A minibinder against a desulfoferrodoxin iron-binding domain

The surface that this binder covers is a mostly greasy patch made of strands and the loops beside them. Isoleucines, a phenylalanine, a methionine and a valine supply the oily part, while a glutamate, arginines and a lysine put charge around it. The target is the desulfoferrodoxin ferrous iron-binding domain-containing protein from Candidatus Falkowbacteria, and the sequence shown may be one domain of it. The binder is a helical minibinder of 90 residues. Structures and outcomes alike are computed, not measured: each verdict comes from a structure model's own estimate of the interface, with no laboratory test behind it.

Target sequence: MEPQKMKDIFNPNDLEKKHTPVIERLGGDKVLVRVGIIPHVMEEAHYIESIELYCNKALIEKKGLKSGMPAEAEFTVVELKEEDVLMARETCNLHGYWESI

Starting design: QNHLTQKERIREEILPQIKKADGEKDRLKRGDLYFRGFVVADWVRLSDLVELIIRKMIEDGITEEDIREFAKDFGEEIFKIAMKYVKLLQ

Predicted starting complex, target first:
Amino acid sequence: MEPQKMKDIFNPNDLEKKHTPVIERLGGDKVLVRVGIIPHVMEEAHYIESIELYCNKALIEKKGLKSGMPAEAEFTVVELKEEDVLMARETCNLHGYWESI
Amino acid sequence: QNHLTQKERIREEILPQIKKADGEKDRLKRGDLYFRGFVVADWVRLSDLVELIIRKMIEDGITEEDIREFAKDFGEEIFKIAMKYVKLLQ
Repeated sequence: MEPQKMKDIFNPNDLEKKHTPVIERLGGDKVLVRVGIIPHVMEEAHYIESIELYCNKALIEKKGLKSGMPAEAEFTVVELKEEDVLMARETCNLHGYWESI
Repeated sequence: QNHLTQKERIREEILPQIKKADGEKDRLKRGDLYFRGFVVADWVRLSDLVELIIRKMIEDGITEEDIREFAKDFGEEIFKIAMKYVKLLQ
């Protein structure tokens, strides 16, 4: 399944703002992924089911989430370097599969 | 090419956004265009572009209340980050 992506990064619509994962390097080998640039709801009928982190196109981990949790996940990337290319994806139970910019 | 880091790819998109803002005659519309550039630059941690853009907003007399309006659809955290830079660079 091909992920959805923000079309114009300078003029995102509401759906894109809530679903585009945001990657934050916390220092060292720690990475936080939040969904999205506006926090997504985490309700029983509407929530983020999972967050995936990729490093240099390789999947590091896919973490499952449940309603009531924050729409985010923390990852450890062994020997993370400044030049490593990070990409995140998330699955919303109602709005599908989304990829970071 | 496709193996460029996210920072490198996004820098190539932000620079034209800054030039677009530079050419806008309406001060508040120019400020909003700059602000959208800042949001993306902050997303990908391009600190040199974050500082450049914030300085341009300061030069244009963009106030805290202007930034609050620009940040309305992006949330409180982005507003706080912008104001942190404004205070640092004044």

In the starting model, helix 1 of the binder lays Ile10, Glu13, Ile14 and Gln17 along the target's Ile9 and Phe10, and Gln6 meets the target's Ile101. From helix 2, Arg36 and Val40 also reach Phe10, while Trp43 sits against the target's Met6, Ile37 and Ile101. Binder Arg45, in a loop, forms a salt bridge with target Glu24, and Phe74 in helix 4 rests on target Pro12. This is the first baseline. Each design below changes the baseline of its moment, and a design predicted to be better becomes the next one.

1. What happens in helix 4 of the binder with the replacements aspartate 73 to glutamate and phenylalanine 74 to tyrosine?
Prediction: the pair is helpful, and this design becomes the baseline. Asp73 had only marginal contact with the target's Lys17 and Ile38. Glu73 forms a salt bridge with Lys17, and its backbone hydrogen-bonds to the same lysine. Residue 74 moves its contact from Pro12 to Lys17. A likely reason is that the longer acid meets the lysine's positive charge better, but the two replacements are not separated here.

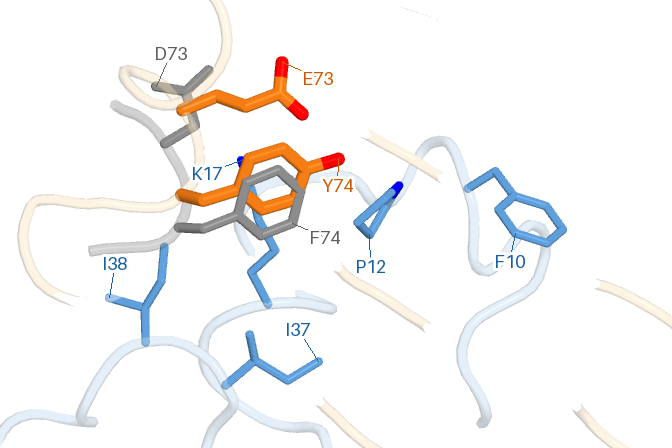
Aspartate 73 to glutamate and phenylalanine 74 to tyrosine, with the old side chains in gray, the new ones in orange and target residues Phe10, Pro12, Lys17, Ile37 and Ile38 in blue. Dashes in these pictures mark polar contacts in a single prediction; the text follows the consensus of the predictions, so the two can differ.

2. Can helix 2 take valine 40 to phenylalanine while the loop after it takes arginine 45 to isoleucine?
Prediction: this is strongly harmful, and the baseline stays. Val40 had been resting on the target's Ile9 and Phe10, and Arg45 had been paired with Glu24. The model finds no dependable placement for the new design, so no new contacts can be read. Isoleucine has no charge to offer Glu24, which may be part of the loss; the share due to Phe40 is unknown.

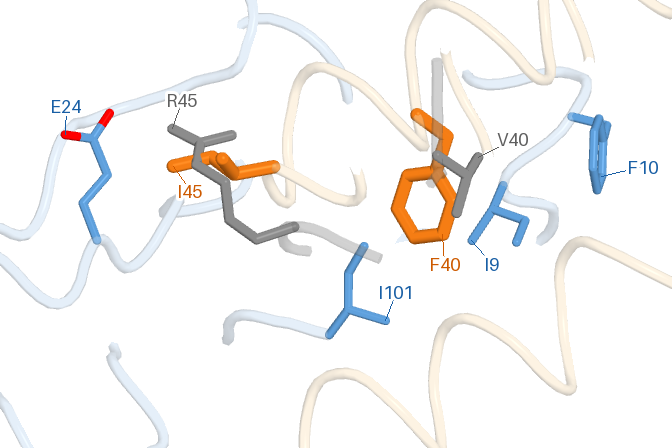
Valine 40 to phenylalanine and arginine 45 to isoleucine, near target residues Ile9, Phe10, Glu24 and Ile101.

3. How does the interface respond to isoleucine 14 to methionine in helix 1 together with tryptophan 43 to phenylalanine in helix 2?
Prediction: binding is sharply reduced, so neither replacement is kept. In the baseline, Ile14 lies against target Phe10, and Trp43 covers Met6, Ile37 and Ile101. The changed design has no trustworthy docked position, which leaves its contacts unknown. Phenylalanine is smaller than tryptophan and may fill this greasy area less well, though Met14 could equally be at fault.

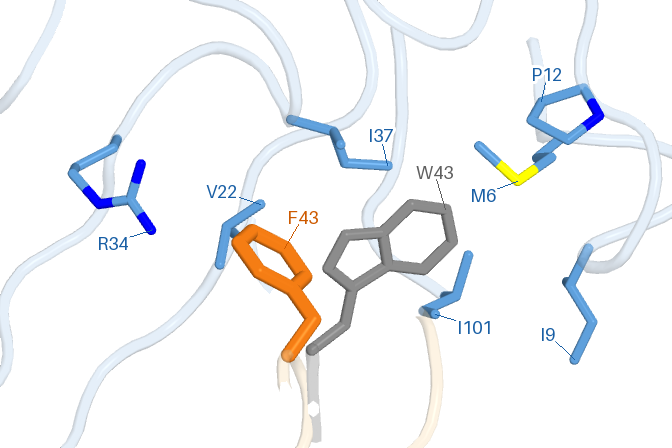
Tryptophan 43 to phenylalanine, with the variant laid onto the earlier design's pose, near target residues Met6, Ile9, Pro12, Val22, Arg34, Ile37 and Ile101.

4. What do glutamate 13 to alanine in helix 1 and aspartate 32 to glutamate in helix 2 do?
Prediction: the pair is helpful and is carried forward. Glu13 had touched the target's Ile9 and Phe10; Ala13 keeps only Phe10. Residue 32 has no steady contact with the target before or after. Elsewhere, Trp43 gains a backbone hydrogen bond to Arg34 and a side-chain one to the backbone of Gly36, while Thr5 loses Glu83. Removing a charge beside greasy Phe10 is a plausible reason, but the effect cannot be assigned to either replacement.

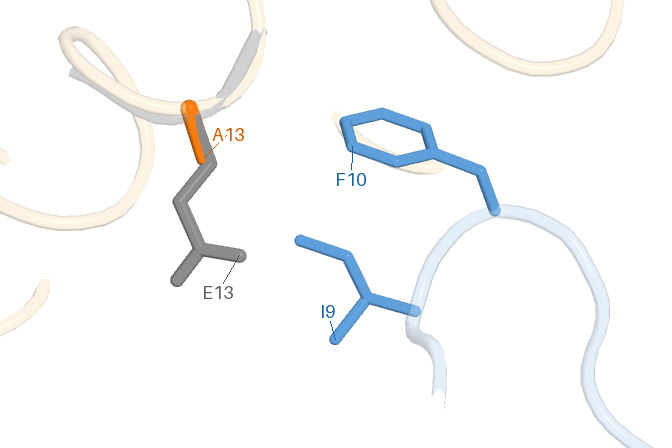
Glutamate 13 to alanine, with the old binder laid onto the new pose, near target residues Ile9 and Phe10.

5. Does the binder accept isoleucine 14 to threonine in helix 1 with glutamate 73 to aspartate in helix 4?
Prediction: no, the pair is strongly harmful, and the baseline is unchanged. Thr14 only grazes target Phe10, where Ile14 had rested firmly. Asp73 loses both the salt bridge and the backbone hydrogen bond to Lys17. The binder also shifts, and Arg36 no longer bonds to the backbone of Phe10. Aspartate has the same charge as glutamate but is shorter, which may leave it out of reach of the lysine; how much Thr14 adds is not resolved.

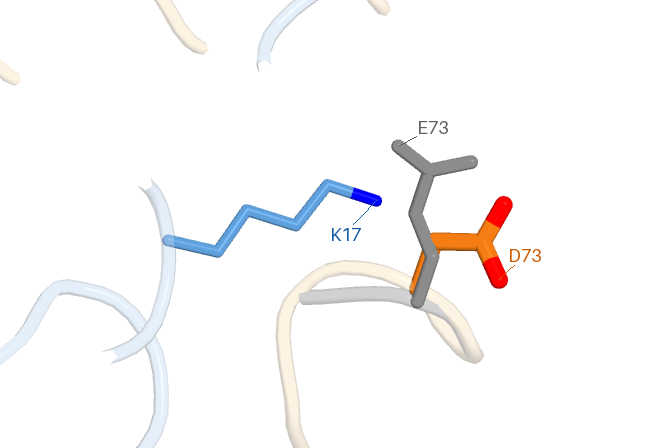
Glutamate 73 to aspartate, with the old binder laid onto the new pose, near target residue Lys17.

6. What if tryptophan 43 becomes phenylalanine while tyrosine 74 becomes phenylalanine?
Prediction: binding is reduced by a wide margin, and both old residues stay. Phe43 still touches the target's Val22, Ile37 and Ile101, but it gives up Met6, Thr20 and Gly36 along with the hydrogen bonds to Arg34 and to the backbone of Gly36. Phe74 remains against Lys17, as Tyr74 was. The smaller ring, which also lacks tryptophan's polar NH, is a reasonable suspect, though the two changes come together.

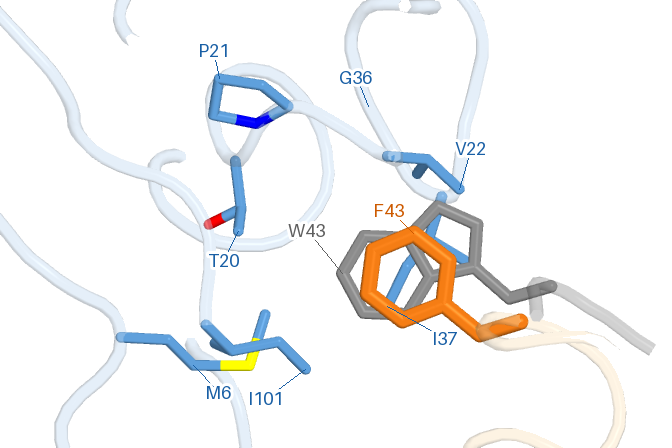
Tryptophan 43 to phenylalanine, near target residues Met6, Thr20, Pro21, Val22, Gly36, Ile37 and Ile101.

7. Are arginine 36 to lysine in helix 2 and arginine 45 to leucine in the loop tolerated?
Prediction: they are strongly harmful as a pair, and the baseline holds. Lys36 keeps a hydrogen bond to target Asn11 but loses the one to the backbone of Phe10. Leu45 trades the salt bridge with Glu24 for contact with Arg25. The whole pose moves, and Trp43 loses its backbone hydrogen bond to Arg34. An uncharged leucine cannot answer Glu24, which probably matters, but the part played by Lys36 stays open.

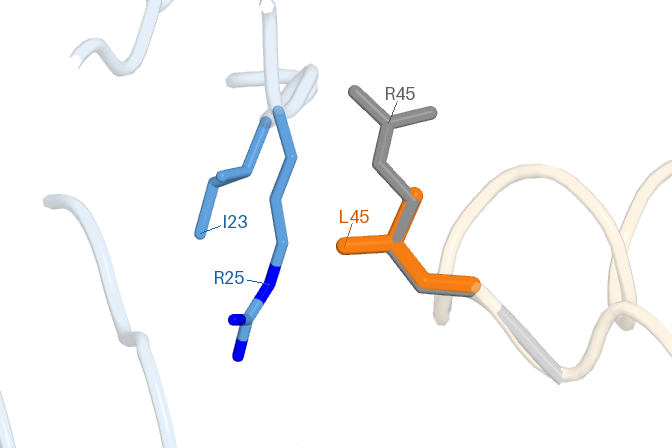
Arginine 45 to leucine, with the old binder laid onto the new pose, near target residues Ile23 and Arg25.

8. How does helix 2 fare with valine 40 to alanine and tryptophan 43 to glutamate?
Prediction: the design is far weaker than the baseline, which stays in place. Val40 had covered the target's Ile9 and Phe10, and Trp43 had spread over Met6, Thr20, Val22, Gly36, Ile37 and Ile101. With both replaced, the model gives no reliable arrangement to inspect. A likely reason is the swap of a large aromatic for a charged side chain in a greasy area, although Ala40 also removes bulk.

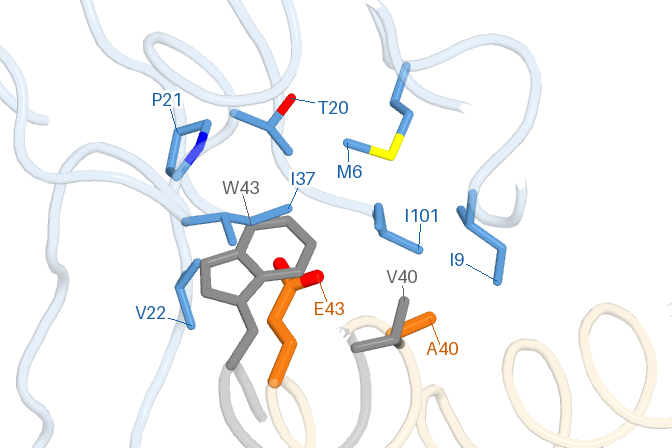
Valine 40 to alanine and tryptophan 43 to glutamate, near target residues Met6, Ile9, Thr20, Pro21, Val22, Ile37 and Ile101.

9. What follows from isoleucine 14 to proline in helix 1 and tyrosine 74 to phenylalanine in helix 4?
Prediction: the result is strongly harmful, and neither replacement is adopted. Ile14 had been seated on target Phe10 and Tyr74 on target Lys17. No well-defined binding position emerges for the new design, so the fate of those contacts cannot be described. Proline generally fits poorly inside a helix, which makes it the likelier problem, but this design alone does not prove that.

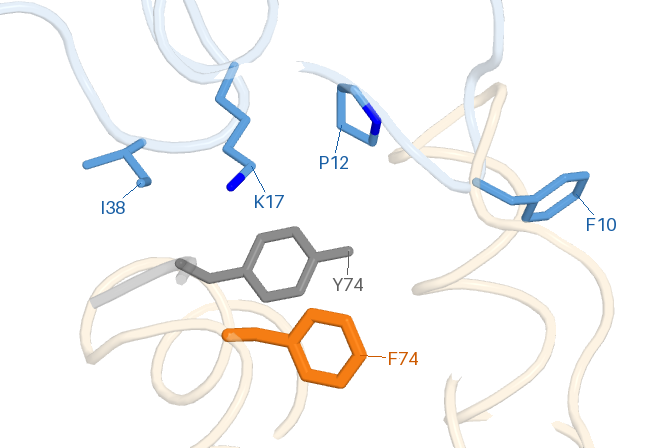
Tyrosine 74 to phenylalanine, with the variant laid onto the earlier design's pose, near target residues Phe10, Pro12, Lys17 and Ile38.

10. Is there room for alanine 13 to tyrosine in helix 1, combined with arginine 45 to glutamine in the loop?
Prediction: binding is greatly reduced, and the baseline keeps Ala13 and Arg45. Ala13 lies against target Phe10, and Arg45 holds Glu24 through a salt bridge. The altered design cannot be placed with any certainty. Tyrosine is much larger than alanine and may crowd this spot, while glutamine gives up a positive charge; the two effects cannot be told apart here.

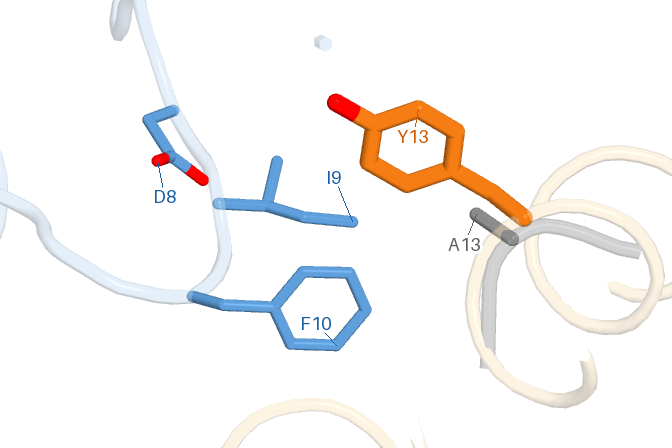
Alanine 13 to tyrosine, with the variant laid onto the earlier design's pose, near target residues Asp8, Ile9 and Phe10.

11. What is the effect of threonine 5 to proline near the start of the binder and isoleucine 78 to phenylalanine in helix 5?
Prediction: the pair is strongly harmful and is dropped. Residue 5 stays at the margin, near Glu82 before and near Glu83 and Val85 after. Phe78 actually gains firmer contact with target Ile37. Elsewhere, however, Ile10 loses Ile9, Val39 loses Ile37, and Trp43 loses its hydrogen bond to the backbone of Gly36. The bulkier Phe78 may disturb its neighbors, but the local contacts do not settle which replacement is responsible.

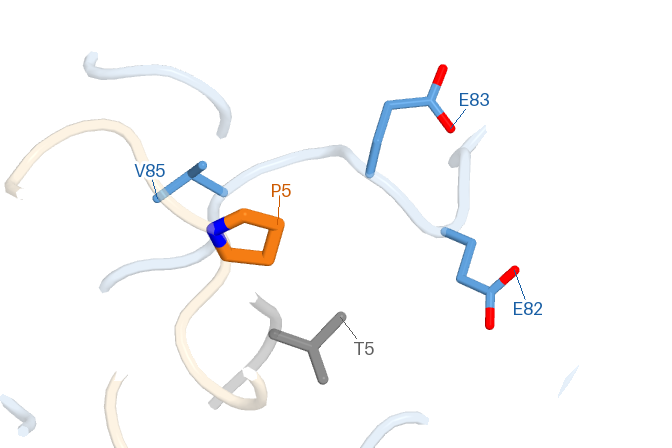
Threonine 5 to proline, near target residues Glu82, Glu83 and Val85.

12. Can helix 1 do without its polar residue at 6 and its isoleucine at 14, with glutamine 6 to leucine and isoleucine 14 to threonine?
Prediction: no, binding falls sharply, and the baseline remains. The side chain of Gln6 had hydrogen-bonded to the backbone of target Ile101 and rested on that residue; Leu6 has only slight contact there. Thr14 again makes little contact with Phe10. Ile10 also loses Ile9 and Ile101. Leucine cannot form the lost hydrogen bond, a probable cost, but Thr14 shares the blame to an unknown degree.

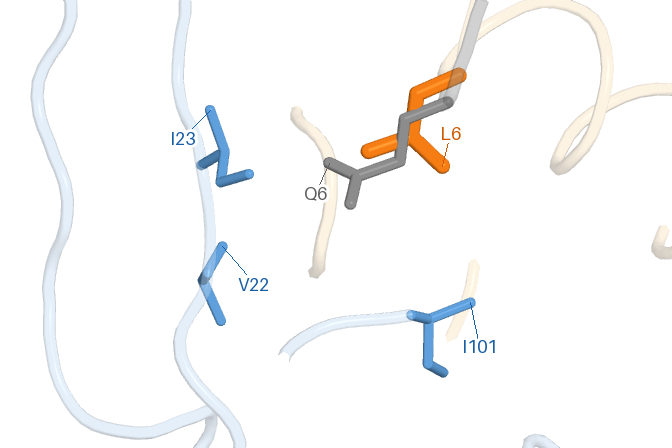
Glutamine 6 to leucine, near target residues Val22, Ile23 and Ile101.

13. What do glutamine 17 to asparagine in helix 1 and arginine 45 to glutamine in the loop bring?
Prediction: they are harmful, though less severely than many of the other losses, and the baseline is kept. Asn17 still rests on target Phe10, as Gln17 did. Gln45 gives up Glu24 and hydrogen-bonds to the backbone of Arg25 instead. Trp43 loses its backbone hydrogen bond to Arg34. The lost charge pairing at Glu24 is the more visible change, but this design does not isolate it.

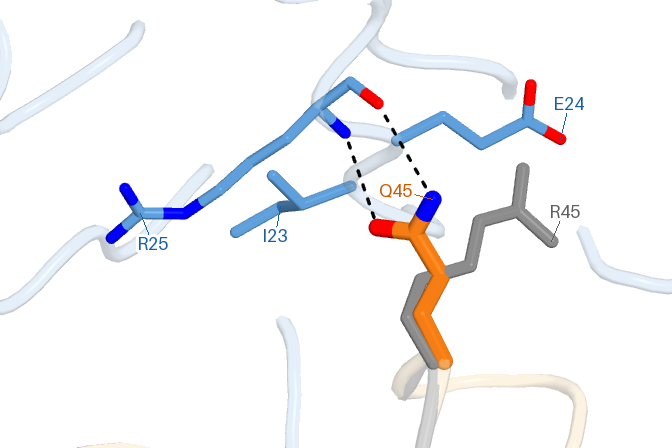
Arginine 45 to glutamine, with the old binder laid onto the new pose, near target residues Ile23, Glu24 and Arg25.

14. Would an aromatic serve at position 73, with glutamate 73 to tyrosine in helix 4 and glutamate 77 to aspartate in helix 5?
Prediction: the pair is strongly harmful, so Glu73 and Glu77 stay. Tyr73 is far from idle: it touches the target's Pro12 and Lys17, its side chain hydrogen-bonds to the backbone of Pro12, and its backbone still bonds to Lys17. What disappears is the salt bridge to Lys17. Residue 77 goes from slight contact with Pro39 to none. Losing the negative charge beside a lysine is the likely cost, with some doubt left by Asp77.

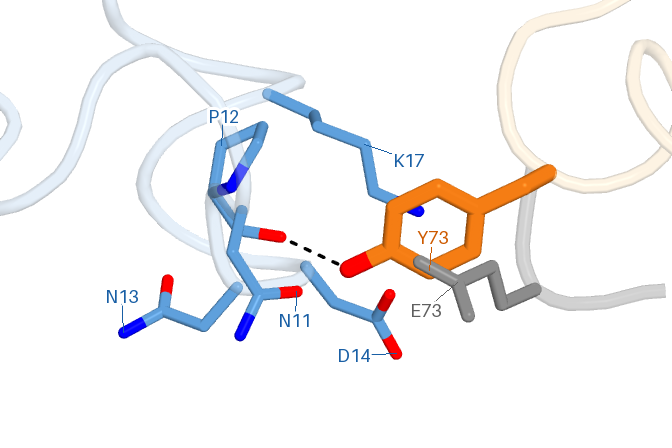
Glutamate 73 to tyrosine, near target residues Asn11, Pro12, Asn13, Asp14 and Lys17.

15. What does the single replacement glycine 37 to alanine do in helix 2?
Prediction: it is helpful, and Ala37 joins the baseline. Both residues sit at the edge of target Phe10, with only light contact in either case. Alanine adds one small nonpolar methyl group. The contacts do not explain the gain, but because nothing else changes, the improvement belongs to this replacement.

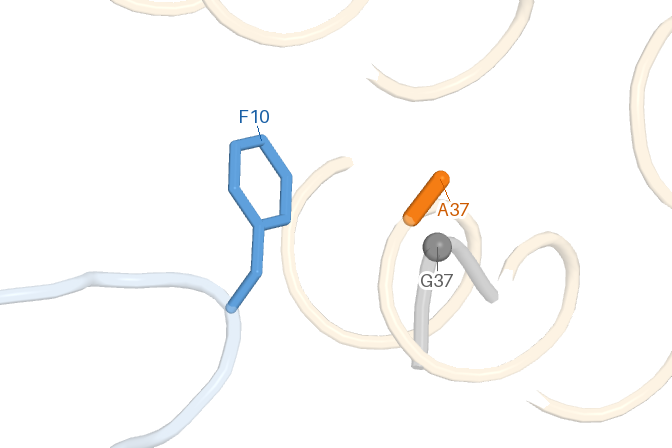
Glycine 37 to alanine, near target residue Phe10.

16. How does the greasy patch meet valine 39 to glutamate in helix 2 and isoleucine 78 to serine in helix 5?
Prediction: binding is greatly reduced, and the baseline keeps Val39 and Ile78. Val39 had rested on target Ile37, and Ile78 on Ile37 and Ile38. Neither Glu39 nor Ser78 holds any steady contact. Farther away, Arg9 loses its hydrogen bond to the backbone of Ile101. Charged and polar side chains are poor partners for isoleucines, which fits the result, though the two shares are not separated.

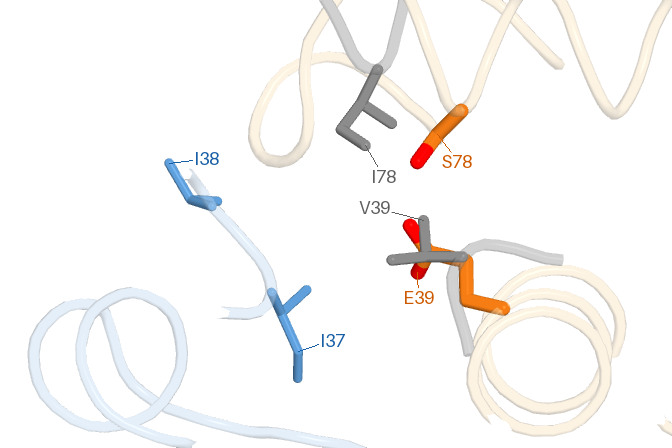
Valine 39 to glutamate and isoleucine 78 to serine, near target residues Ile37 and Ile38.

17. What does arginine 45 to glutamine do on its own?
Prediction: it is harmful, and arginine stays in the baseline. Gln45 still touches target Glu24 and hydrogen-bonds to the backbone of Arg25, yet the salt bridge with Glu24 is gone. Ile10 loses Ile9, and Ala13 loses Phe10. Arginine does sit close to the target's like-charged Arg34, but its attraction to Glu24 seems to count for more. With no second replacement, the loss can be assigned to position 45.

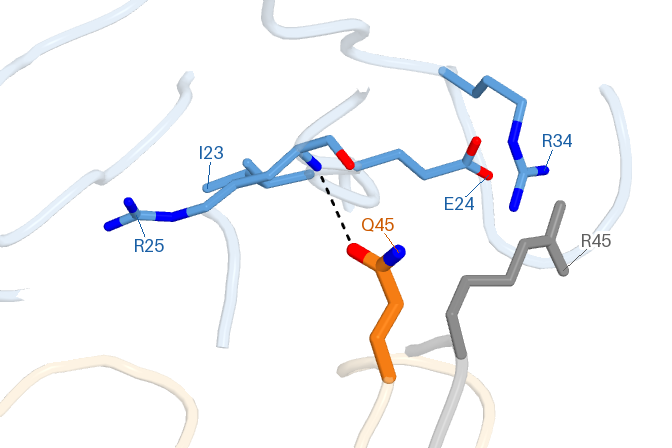
Arginine 45 to glutamine, near target residues Ile23, Glu24, Arg25 and Arg34.

18. Can the binder take leucine 4 to tyrosine near its start and isoleucine 14 to proline in helix 1?
Prediction: this is strongly harmful, and both replacements are left behind. Leu4 had only light contact with target Val85, and Tyr4 has none that lasts. Pro14 keeps just a trace of Ile14's contact with Phe10. New links do form, including a salt bridge from Lys7 to Glu82, but Arg9 loses its bond to the backbone of Ile101. Proline's poor fit within a helix is a likely cause, not one that this pair can confirm.

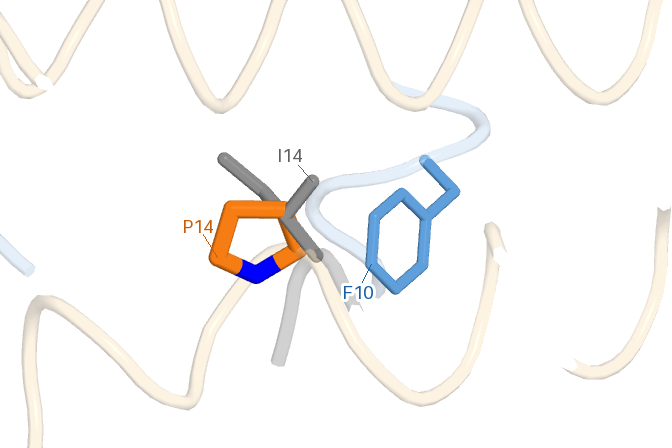
Isoleucine 14 to proline, near target residue Phe10.

19. What comes of histidine 3 to tryptophan, alone, in the loop before helix 1?
Prediction: it is strongly harmful, and the baseline stands. His3 had only light contact with the target's Glu83 and Val85, whereas Trp3 settles against Lys57. Meanwhile Gln6 moves its hydrogen bond from the backbone of Ile23 to that of Ile101, Ile10 loses Ile9, and Val39 loses Ile37. The large aromatic may pull this end of the binder away from its earlier seat; the size of the loss belongs to this one replacement.

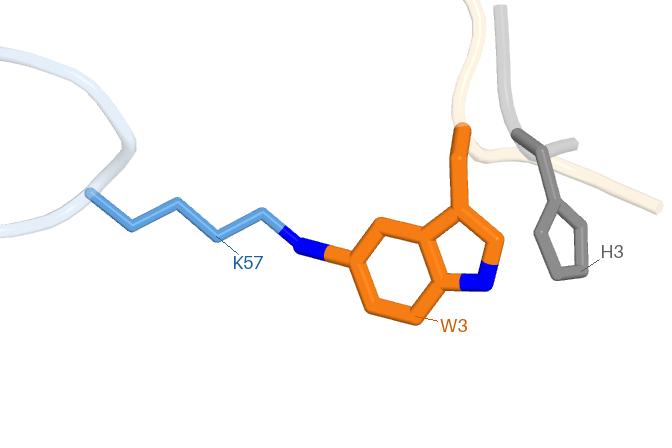
Histidine 3 to tryptophan, with the old binder laid onto the new pose, near target residue Lys57.

The best design overall is therefore the one that carries Ala13, Glu32, Ala37, Glu73 and Tyr74. Its predicted binding is much improved over the starting design.

Final design: QNHLTQKERIREAILPQIKKADGEKDRLKRGELYFRAFVVADWVRLSDLVELIIRKMIEDGITEEDIREFAKEYGEEIFKIAMKYVKLLQ

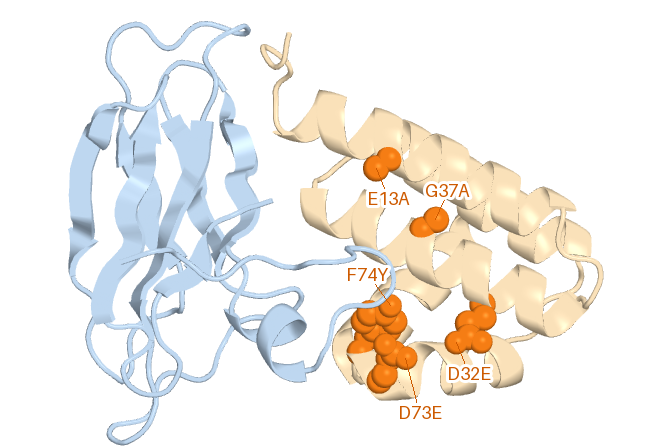
The whole final complex, with the target in pale blue, the binder in pale orange and the side chains that differ from the start as orange spheres.

What does this target want from a binder? The predictions favor a greasy center with a few well-placed polar and charged contacts around it. At position 43 they favor tryptophan, which covers the patch from Met6 to Ile101 and adds hydrogen bonds at Arg34 and Gly36; phenylalanine and glutamate both fail there, though always beside another replacement. Around Phe10 and Ile9, the favored residues are isoleucine at 14, valine at 40 and a small alanine at 13. Methionine, threonine and proline at 14, phenylalanine and alanine at 40, and tyrosine at 13 all appear in losing pairs, so their separate costs are uncertain. Valine 39 and isoleucine 78 suit Ile37, and polar side chains there look unwise.

Charge matters at two places. Position 45 needs a positive side chain facing Glu24, and arginine is the only residue there that holds up: glutamine is harmful even alone. Position 73 favors glutamate for Lys17, since shorter aspartate and uncharged tyrosine both belong to losing pairs. Glutamine 6 and arginine 36 offer hydrogen bonds to the target's backbone and are best kept, with the same doubt about paired changes. The benefit of tyrosine over phenylalanine at 74 remains unproven, because it is never tested apart from other replacements.

Alanine at 37 is favored on its own evidence, even though the contacts do not say why. A bulky aromatic at position 3 is best avoided, also on its own evidence. The broader lesson is that a new contact is not always a gain: Trp3 and Tyr73 both find partners on the target, yet their designs are predicted to bind far less well.